Biochemist: An aspartate in an aromatic-rich loop marks our site on a bacterial DUF3081 domain-containing protein.

The target is: MQNELDGKLLLNVYSKVEKNGQSVTTNNGAGFTLDGLTVSQGFDGYEVYYASSKVQLTLGFHHKWHSDAQNEKDMDAFIELIKHINNNY

The starting antibody Fv is: VH: QVQLVQSGAEVKKPGSSVKVSCKASGGSSDYVQYSWVRQAPGQGLEYLGWIFTNNGNTKYNEKFKGRVTITADKSTSTAYMELSSLRSEDTAVYYCARHPTPPSEGRKPEDYWGQGTMVTVSS VL: DVVMTQSPLSLPVTLGQPASISCRSSQSLVQPSGDNALYWFQQRPGQSPRRLIYKASYRDSGVPDRFSGSGSGTDFTLKISRVEAEDVGVYYCMQAITPQYTFGQGTKLEIK

Co-folded model of the target and the binder:
């Protein structure tokens, strides 16, 4: 579950959403959205943000991540979205 | 190793504009942040703004009321800062700085600074 | 604007002795990751600035381990465990919690 989500996977998905997604405006400025996942960069140029309908995840420096998922079901759905984009784009 | 070389010193009259260049040698131009910082004689550092090259996102210090424009040309690995409607208080050394941003897996924990460009505004 | 306040502004030190510089922000610098968007720079006489510390406590490549950063939230400290002659210069903290980055006033370090 959460053990399947690492920094390399998250950055690869960021690149895929940036390349294949549609430009959007976020609270962090310009971002991209693809298949219900929106990605953007933090103001300091080091953090990356991932947002779905129910989960927001922050990837920090040194590949450390944190999420606001309220339960494991929502987190598992988010992980499946990450994997879906990684595998299909 | 990345090296940042800035354009040469400039002497300008009040009301004119200046455009300072910052050329990077080495490193990727696709996933970096360029920042511009100035320092008036005998004063501290003052932030002007930044640009992310991967998406073109920019932010400028509102103190300058829209007088600052920052751009980047990926094909030449060069960032530019333009300051318009120059005033004598804009006399300063202008620095560019650069560091890698996501999704670069090869990110280093260091940034690089140009040598600085003296801009003198005199009436 | 986020105001960054450094103390002291002038810091004479004896060669080989420790030095400590304080930086306080007008609001929390804690980011969603839990890191602090606080950075320390050194400017030696006649040179461009150089980043020493990112995210409050991490040294940049090539920065000697006698430099350390600490703190969280609004209060931060840069320490030099044993000052060397090459450490002379002005030290700045900077916040990047907002898109409009701001520097502290600077702390001038001199050898007595």
């Amino acid at each position: 579950m959460q053990n399947e989500l690492d920094g390399k996977l998250l950055l690869n998905v960021y690149s895929k959403v940036e390349k294949n997604g549609q430009s959007v405006t976020t609270n962090n400025g310009a971002g991209f959205t693809l298949d219900g996942l929106t990605v953007s960069q933090g103001f300091d140029g080091y953090e990356v943000y991932y947002a779905s309908s129910k989960v927001q995840l922050t990837l920090g420096f040194h590949h450390k991540w944190h999420s606001d998922a309220q339960n494991e079901k929502d987190m598992d759905a988010f992980i499946e979205l990450i994997k879906h984009i990684n595998n299909n784009y | 190793q990345v090296q940042l070389v800035q354009s040469g010193a400039e002497v300008k009259k009040p009301g004119s504009s200046v455009k300072v260049s910052c050329k990077a040698s080495g490193g990727s131009s696709d996933y970096v942040q360029y920042s511009w910082v100035r320092q008036a004689p005998g004063q501290g550092l003052e932030y002007l703004g930044w640009i992310f090259t991967n998406n073109g996102n920019t932010k400028y210090n509102e103190k300058f009321k829209g007088r600052v424009t920052i751009t980047a040309d990926k094909s030449t690995s060069t960032a530019y800062m333009e300051l318009s409607s120059l005033r004598s208080e804009d006399t300063a050394v202008y620095y560019c700085a650069r560091h890698p941003t996501p999704p670069s897996e090869g990110r280093k924990p260091e940034d690089y600074w140009g040598q600085g460009t003296m801009v003198t505004v005199s009436s | 604007d986020v105001v960054m306040t450094q103390s002291p502004l002038s810091l004479p030190v004896t060669l080989g002795q420790p030095a400590s510089i304080s930086c306080r922000s007008s609001q929390s610098l804690v980011q969603p990751s839990g890191d602090n968007a606080l950075y320390w720079f050194q400017q030696r006489p006649g040179q461009s600035p150089r980043r020493l510390i990112y995210k409050a406590s991490y040294r940049d490549s090539g920065v000697p381990d006698r430099f350390s950063g600490s703190g969280s939230g609004t209060d931060f400290t840069l320490k030099i465990s044993r000052v060397e002659a090459e450490d002379v210069g002005v030290y700045y903290c900077m916040q990047a919690i907002t898109p409009q980055y701001t520097f502290g006033q600077g702390t001038k370090l001199e050898i007595k």

Structural biologist: The structures and changes in binding are all predicted, not measured. H: and L: mark the antibody's heavy and light chains, target residues have no prefix, and numbering is sequential along each chain.

Biochemist: What about H:F52R with L:P32E? H:F52 rests on G45, and L:P32 on Y49 and T58.

Structural biologist: Predicted binding is essentially unchanged, so the starting design remains our template. The arginine meets Q41 and hydrogen-bonds to the G42 and F43 backbones, while the glutamate only grazes Y49 and H66. Gain and loss may cancel.

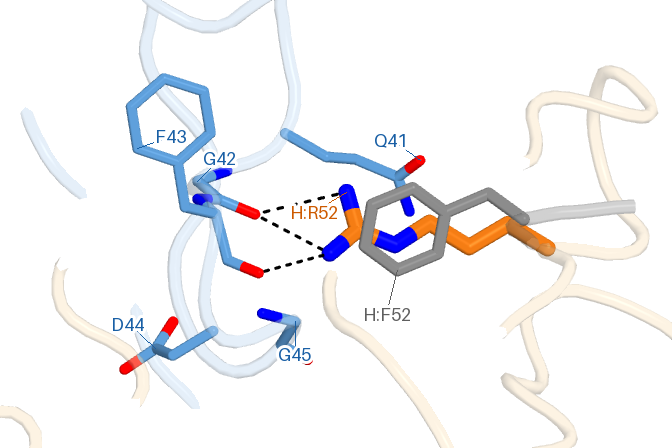
H:F52R beside Q41, G42 and F43, with the old side chain gray, the new orange and target residues blue. Each close-up shows one of several predicted models, with close polar atoms joined by dashes; a bond that most other predictions lack is treated as absent in the text.

Biochemist: H:R107 hydrogen-bonds to the Y46 backbone, and L:S33 to E47. What do H:R107I and L:S33N do?

Structural biologist: They are predicted to weaken binding greatly. The mutant cannot be placed reliably, so contacts offer no explanation.

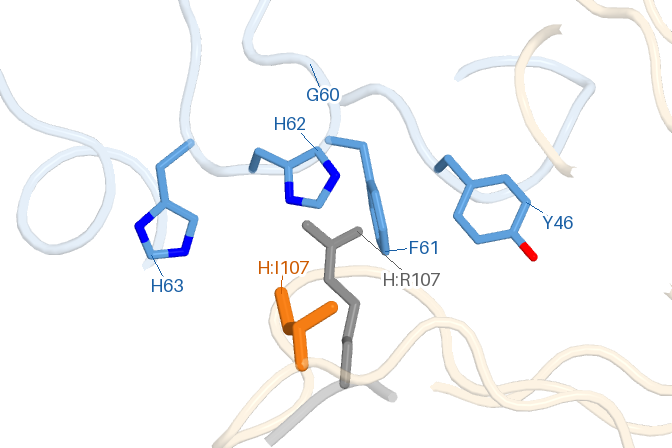
H:R107I laid onto the template's pose, near Y46 and F61.

Biochemist: And H:Q33S with L:A96D? H:Q33 skims F43, D44 and G45, while L:A96 sits against D44.

Structural biologist: Predicted binding weakens sharply. The binding geometry is uncertain, but a new carboxylate beside D44 would plausibly be repelled.

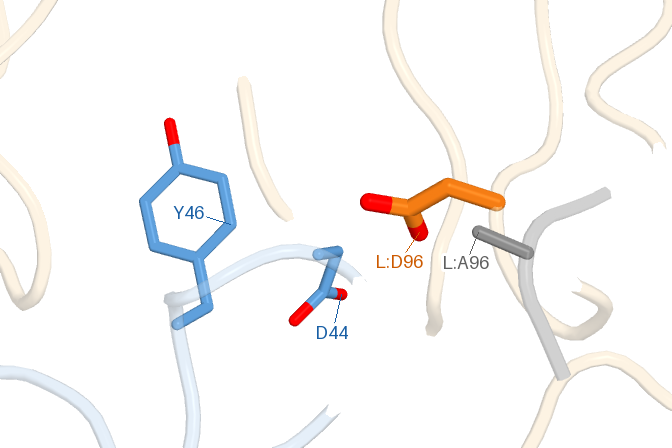
L:A96D with D44 and Y46.

Biochemist: Suppose that lightly engaged glutamine changes through H:Q33N, alongside L:Y39W. L:Y39 hydrogen-bonds to D44 and leans on Y46.

Structural biologist: Modelled binding stays about level, and the template stands. The tryptophan keeps Y46 but drops the D44 bond, suggesting that bond is dispensable. The asparagine makes no lasting contact.

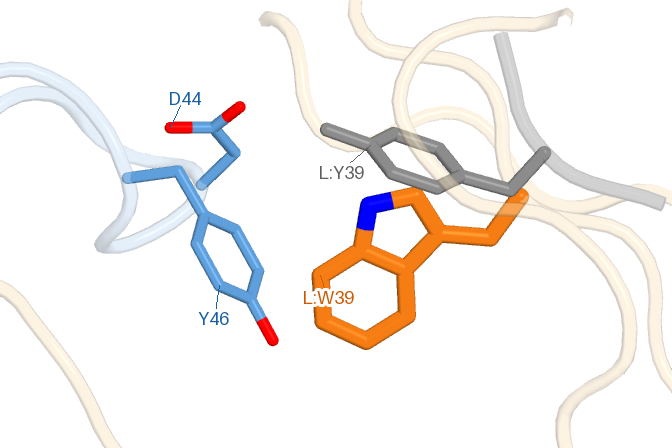
L:Y39W with D44 and Y46.

Biochemist: How about H:P102V with L:A96Y? The CDR-H3 proline lies against Y46 and V48, the CDR-L3 alanine against D44.

Structural biologist: This pair is predicted to weaken binding. The valine trades Y46 for L11. The tyrosine hydrogen-bonds to D44, but L:Q31 loses its bond there and L:K55 its salt bridge, so the larger ring may displace better partners.

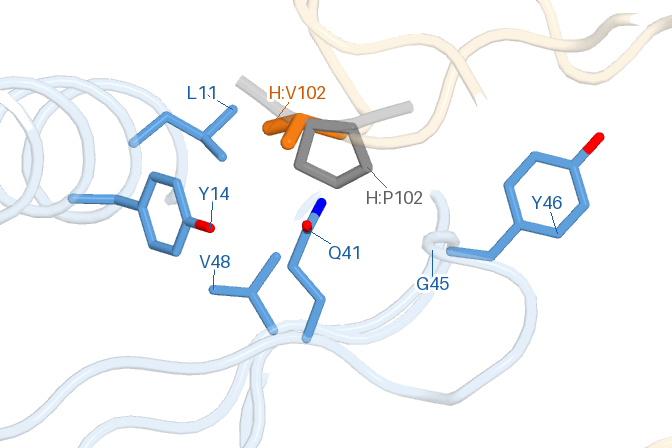
H:P102V among L11, Y46 and V48.

Biochemist: Framework residue L:Y54 touches F61, and L:Y101 nestles against F43, hydrogen-bonding to its backbone. What of L:Y54R with L:Y101I?

Structural biologist: Binding is expected to weaken. The arginine still reaches F61, but isoleucine's side chain cannot hydrogen-bond and hardly meets F43, which may be the cost.

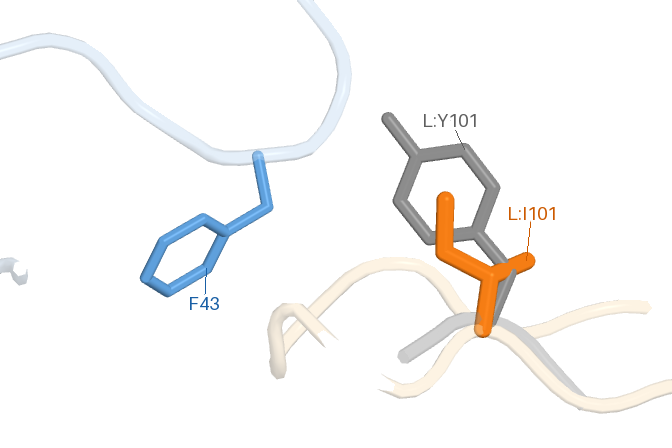
L:Y101I beside F43, with the template laid onto the new pose.

Biochemist: What about H:P103L with H:D111N, both in CDR-H3? The proline contacts helix residues L11 and Y14; the aspartate has no stable target partner.

Structural biologist: They are predicted to strengthen binding, and this mutant becomes the template. Leucine keeps both helix contacts and adds V48, probably filling that hydrophobic patch better, while H:H99 gains a hydrogen bond to the D44 backbone. H:N111 stays off the target, though it could contribute indirectly.

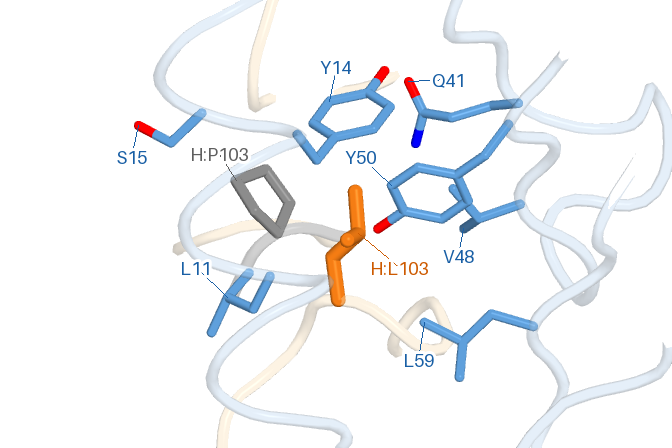
H:P103L among L11, Y14 and V48.

Biochemist: In this template, H:P100 brushes G45, Y46 and F61, and L:Y54 contacts and hydrogen-bonds to H62. What follows from H:P100R with L:Y54R?

Structural biologist: Much weaker predicted binding. The antibody shifts, H:R100 finds no firm partner, and L:R54 lies on Y46. CDR-H2 loses hydrogen bonds to Q41 and E18, perhaps because the proline helps set the loop shape and with it the docking angle.

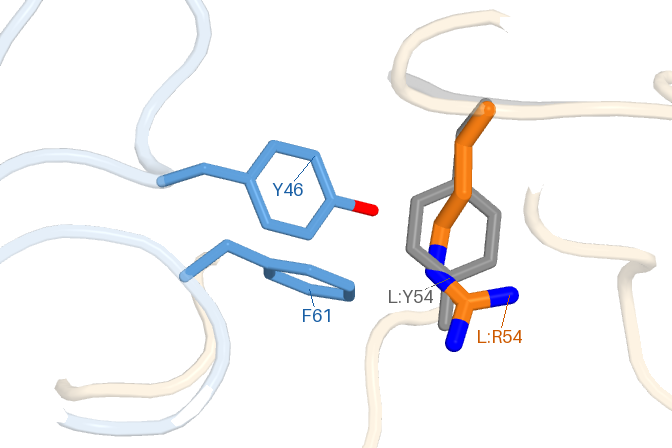
L:Y54R near Y46 and F61, with the template laid onto the new pose.

Biochemist: And H:F52N with H:T101S? Both original residues cover G45, and the phenylalanine also meets Q41.

Structural biologist: These are predicted to weaken binding substantially. Both smaller side chains scarcely reach the target, and CDR-H2 hydrogen bonds to Q41 disappear. Since glycine has no side chain, the antibody probably must supply the bulk here.

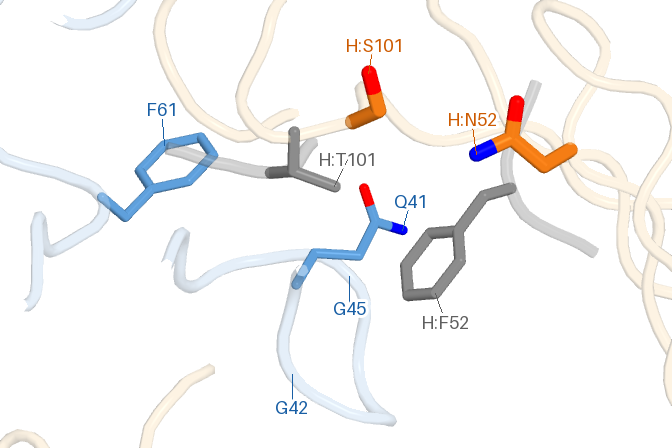
H:F52N and H:T101S with Q41 and G45.

Biochemist: H:W50 grazes F43. H:H99 lies over G45 and Y46, hydrogen-bonding to Y46 and the D44 backbone. How do H:W50F and H:H99F fare?

Structural biologist: Computed binding is far weaker. H:F50 remains marginal, and H:F99 only brushes Y46. Phenylalanine lacks histidine's ring nitrogens, so the missing hydrogen bonds are a likely cause.

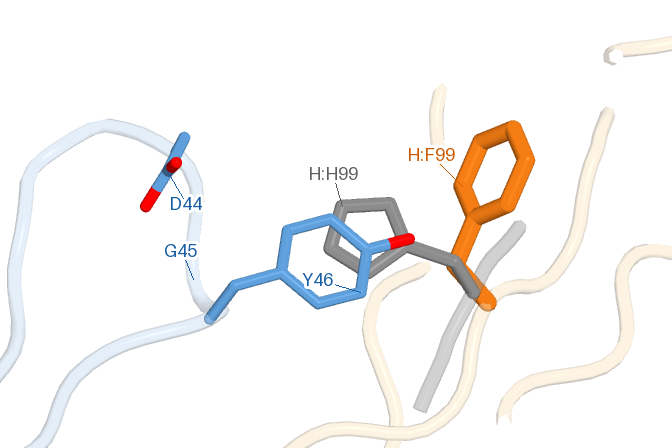
H:H99F with D44, G45 and Y46.

Biochemist: What of H:N57E with H:R107E? H:N57 just reaches A30, and H:R107 now rests on F61.

Structural biologist: Binding is predicted to strengthen, and both mutations join the template. H:E57 settles against A30 and hydrogen-bonds to its backbone, while H:E107 nearly leaves F61. The new CDR-H2 anchor may outweigh the bonds H:N55 loses to E18 and Q41, though the two mutations' effects cannot be separated.

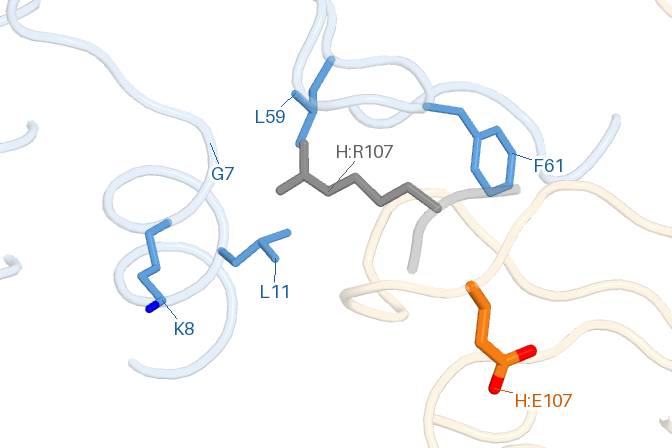
H:R107E near K8, L11 and F61.

Biochemist: Here H:Q33 hydrogen-bonds to the F43 backbone, and H:P100 contacts F61. What happens with H:Q33T and H:P100Y?

Structural biologist: The prediction is a large weakening of binding. Neither new residue holds onto the target, the antibody moves, and H:N54 loses its bonds to E18 and Q41. Threonine may be too short, or CDR-H3 may need its proline.

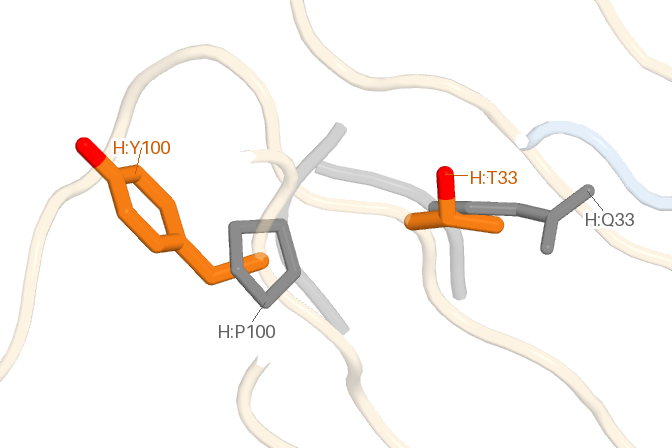
H:Q33T and H:P100Y, with the template laid onto the new pose and no target residue close enough to draw.

Biochemist: And H:L103S with L:Y39H? The leucine touches Y14, Q41 and V48; the tyrosine touches Y46 and hydrogen-bonds to D44.

Structural biologist: Together they are predicted to weaken binding. Serine merely skims L11, and histidine keeps only Y46. Since the L:Y39W mutant tolerates losing the D44 bond, lost leucine packing is the likelier cause.

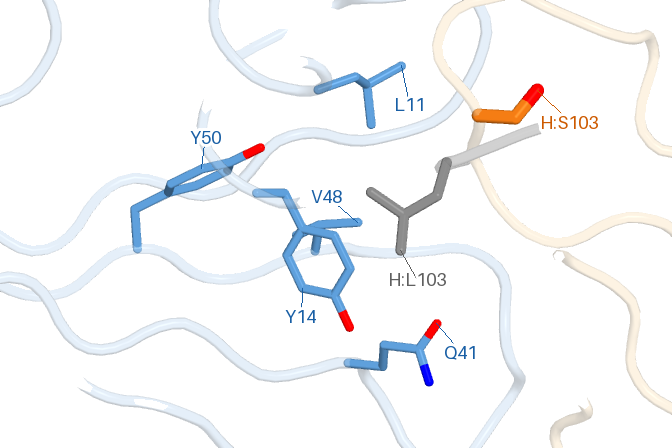
H:L103S among L11, Y14, Q41 and V48.

Biochemist: What about L:Y39V with L:Y101H? The first tyrosine engages D44 and Y46, the second F43 and its backbone.

Structural biologist: Predicted binding strengthens, so the template takes both. Histidine preserves the F43 backbone bond, while valine hardly reaches Y46. Elsewhere H:P102 gains L59, H:L103 gains L11 and L:Y54 gains Y46. The smaller residues may let the interface settle, but their own contacts do not explain the gain.

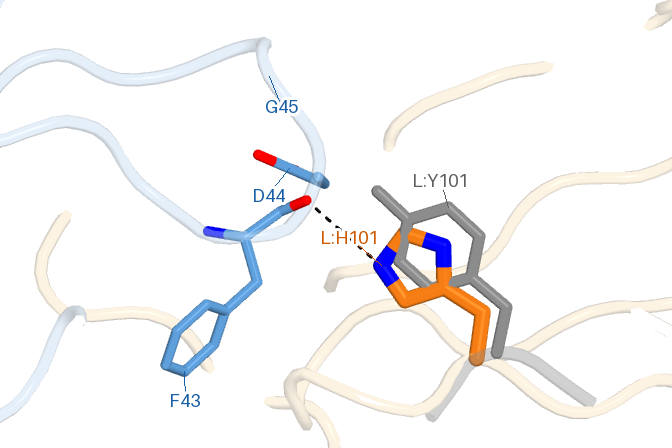
L:Y101H with F43, D44 and G45.

Biochemist: H:P102 now fits against Y46, V48, L59, G60 and F61, and L:P99 against F43. How does H:P102F with L:P99A compare?

Structural biologist: It is predicted to weaken binding. Alanine retains F43, but phenylalanine turns toward L11, Y14, Q41 and V48, while H:L103 loses L11 and V48. The ring seems to compete for its neighbor's patch.

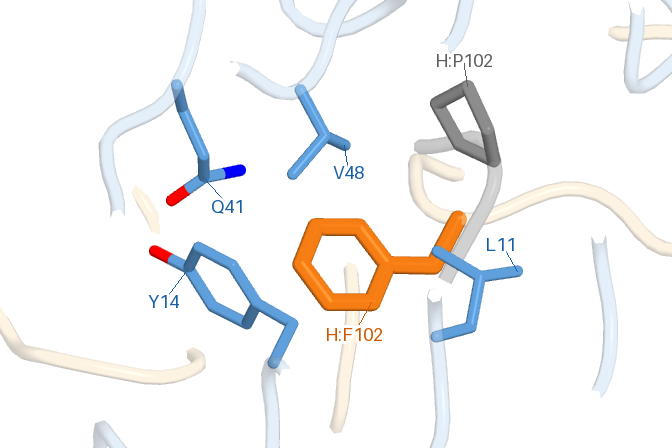
H:P102F among L11, Y14, Q41 and V48, with the template laid onto the new pose.

Biochemist: And H:L103Y with L:A96S? The leucine spans L11, Y14, Q41 and V48, and the alanine adjoins D44.

Structural biologist: Modelled binding weakens greatly. Serine still meets D44, but tyrosine keeps only a glancing contact with L11, and H:P102 loses L59. The ring is probably too large for the leucine's place.

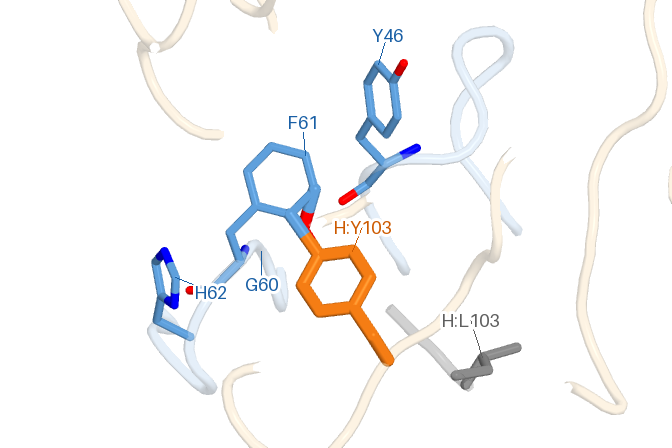
H:L103Y near Y46, F61 and H62, with the template laid onto the new pose.

Biochemist: Which design comes out best overall?

Structural biologist: The template carrying H:N57E, H:P103L, H:R107E, H:D111N, L:Y39V and L:Y101H. It is predicted to bind far more strongly than the start, with a confidently modelled interface.

Its sequence is: VH: QVQLVQSGAEVKKPGSSVKVSCKASGGSSDYVQYSWVRQAPGQGLEYLGWIFTNNGETKYNEKFKGRVTITADKSTSTAYMELSSLRSEDTAVYYCARHPTPLSEGEKPENYWGQGTMVTVSS VL: DVVMTQSPLSLPVTLGQPASISCRSSQSLVQPSGDNALVWFQQRPGQSPRRLIYKASYRDSGVPDRFSGSGSGTDFTLKISRVEAEDVGVYYCMQAITPQHTFGQGTKLEIK

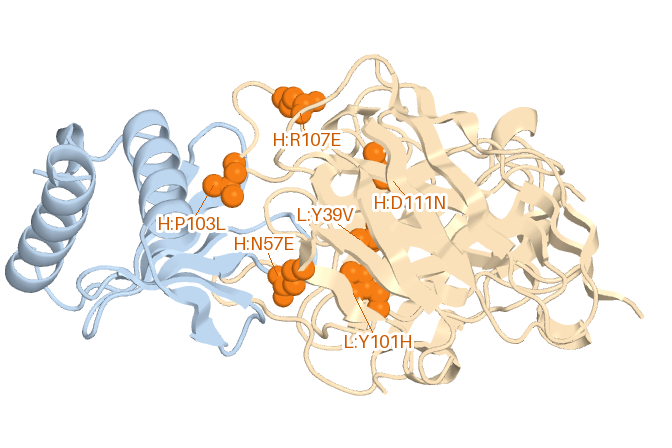
The final complex, with the target pale blue, the antibody pale orange and side chains differing from the start as orange spheres.

Biochemist: So what does this target want from a binder?

Structural biologist: The predictions favor hydrogen-bond donors along its loop backbone: H:Q33 and L:H101 for F43, and H:H99 for D44. Polar L:Q31 and L:S33 and positive L:K55 serve the acidic side chains of D44 and E47, while H:N54 bonds to E18 and Q41, and H:E57 to the A30 backbone. For packing, they favor bulk at H:52 over G45, proline at H:102 between Y46 and F61, and a medium-sized aliphatic residue at H:103 against L11, Y14 and V48.

They disfavor replacing H:P100 or H:P102, putting serine or tyrosine at H:103, removing hydrogen-bonding ability at H:99 or L:101, and adding size or negative charge at L:96. Because every mutant changes a pair of residues, each single-position preference remains an inference.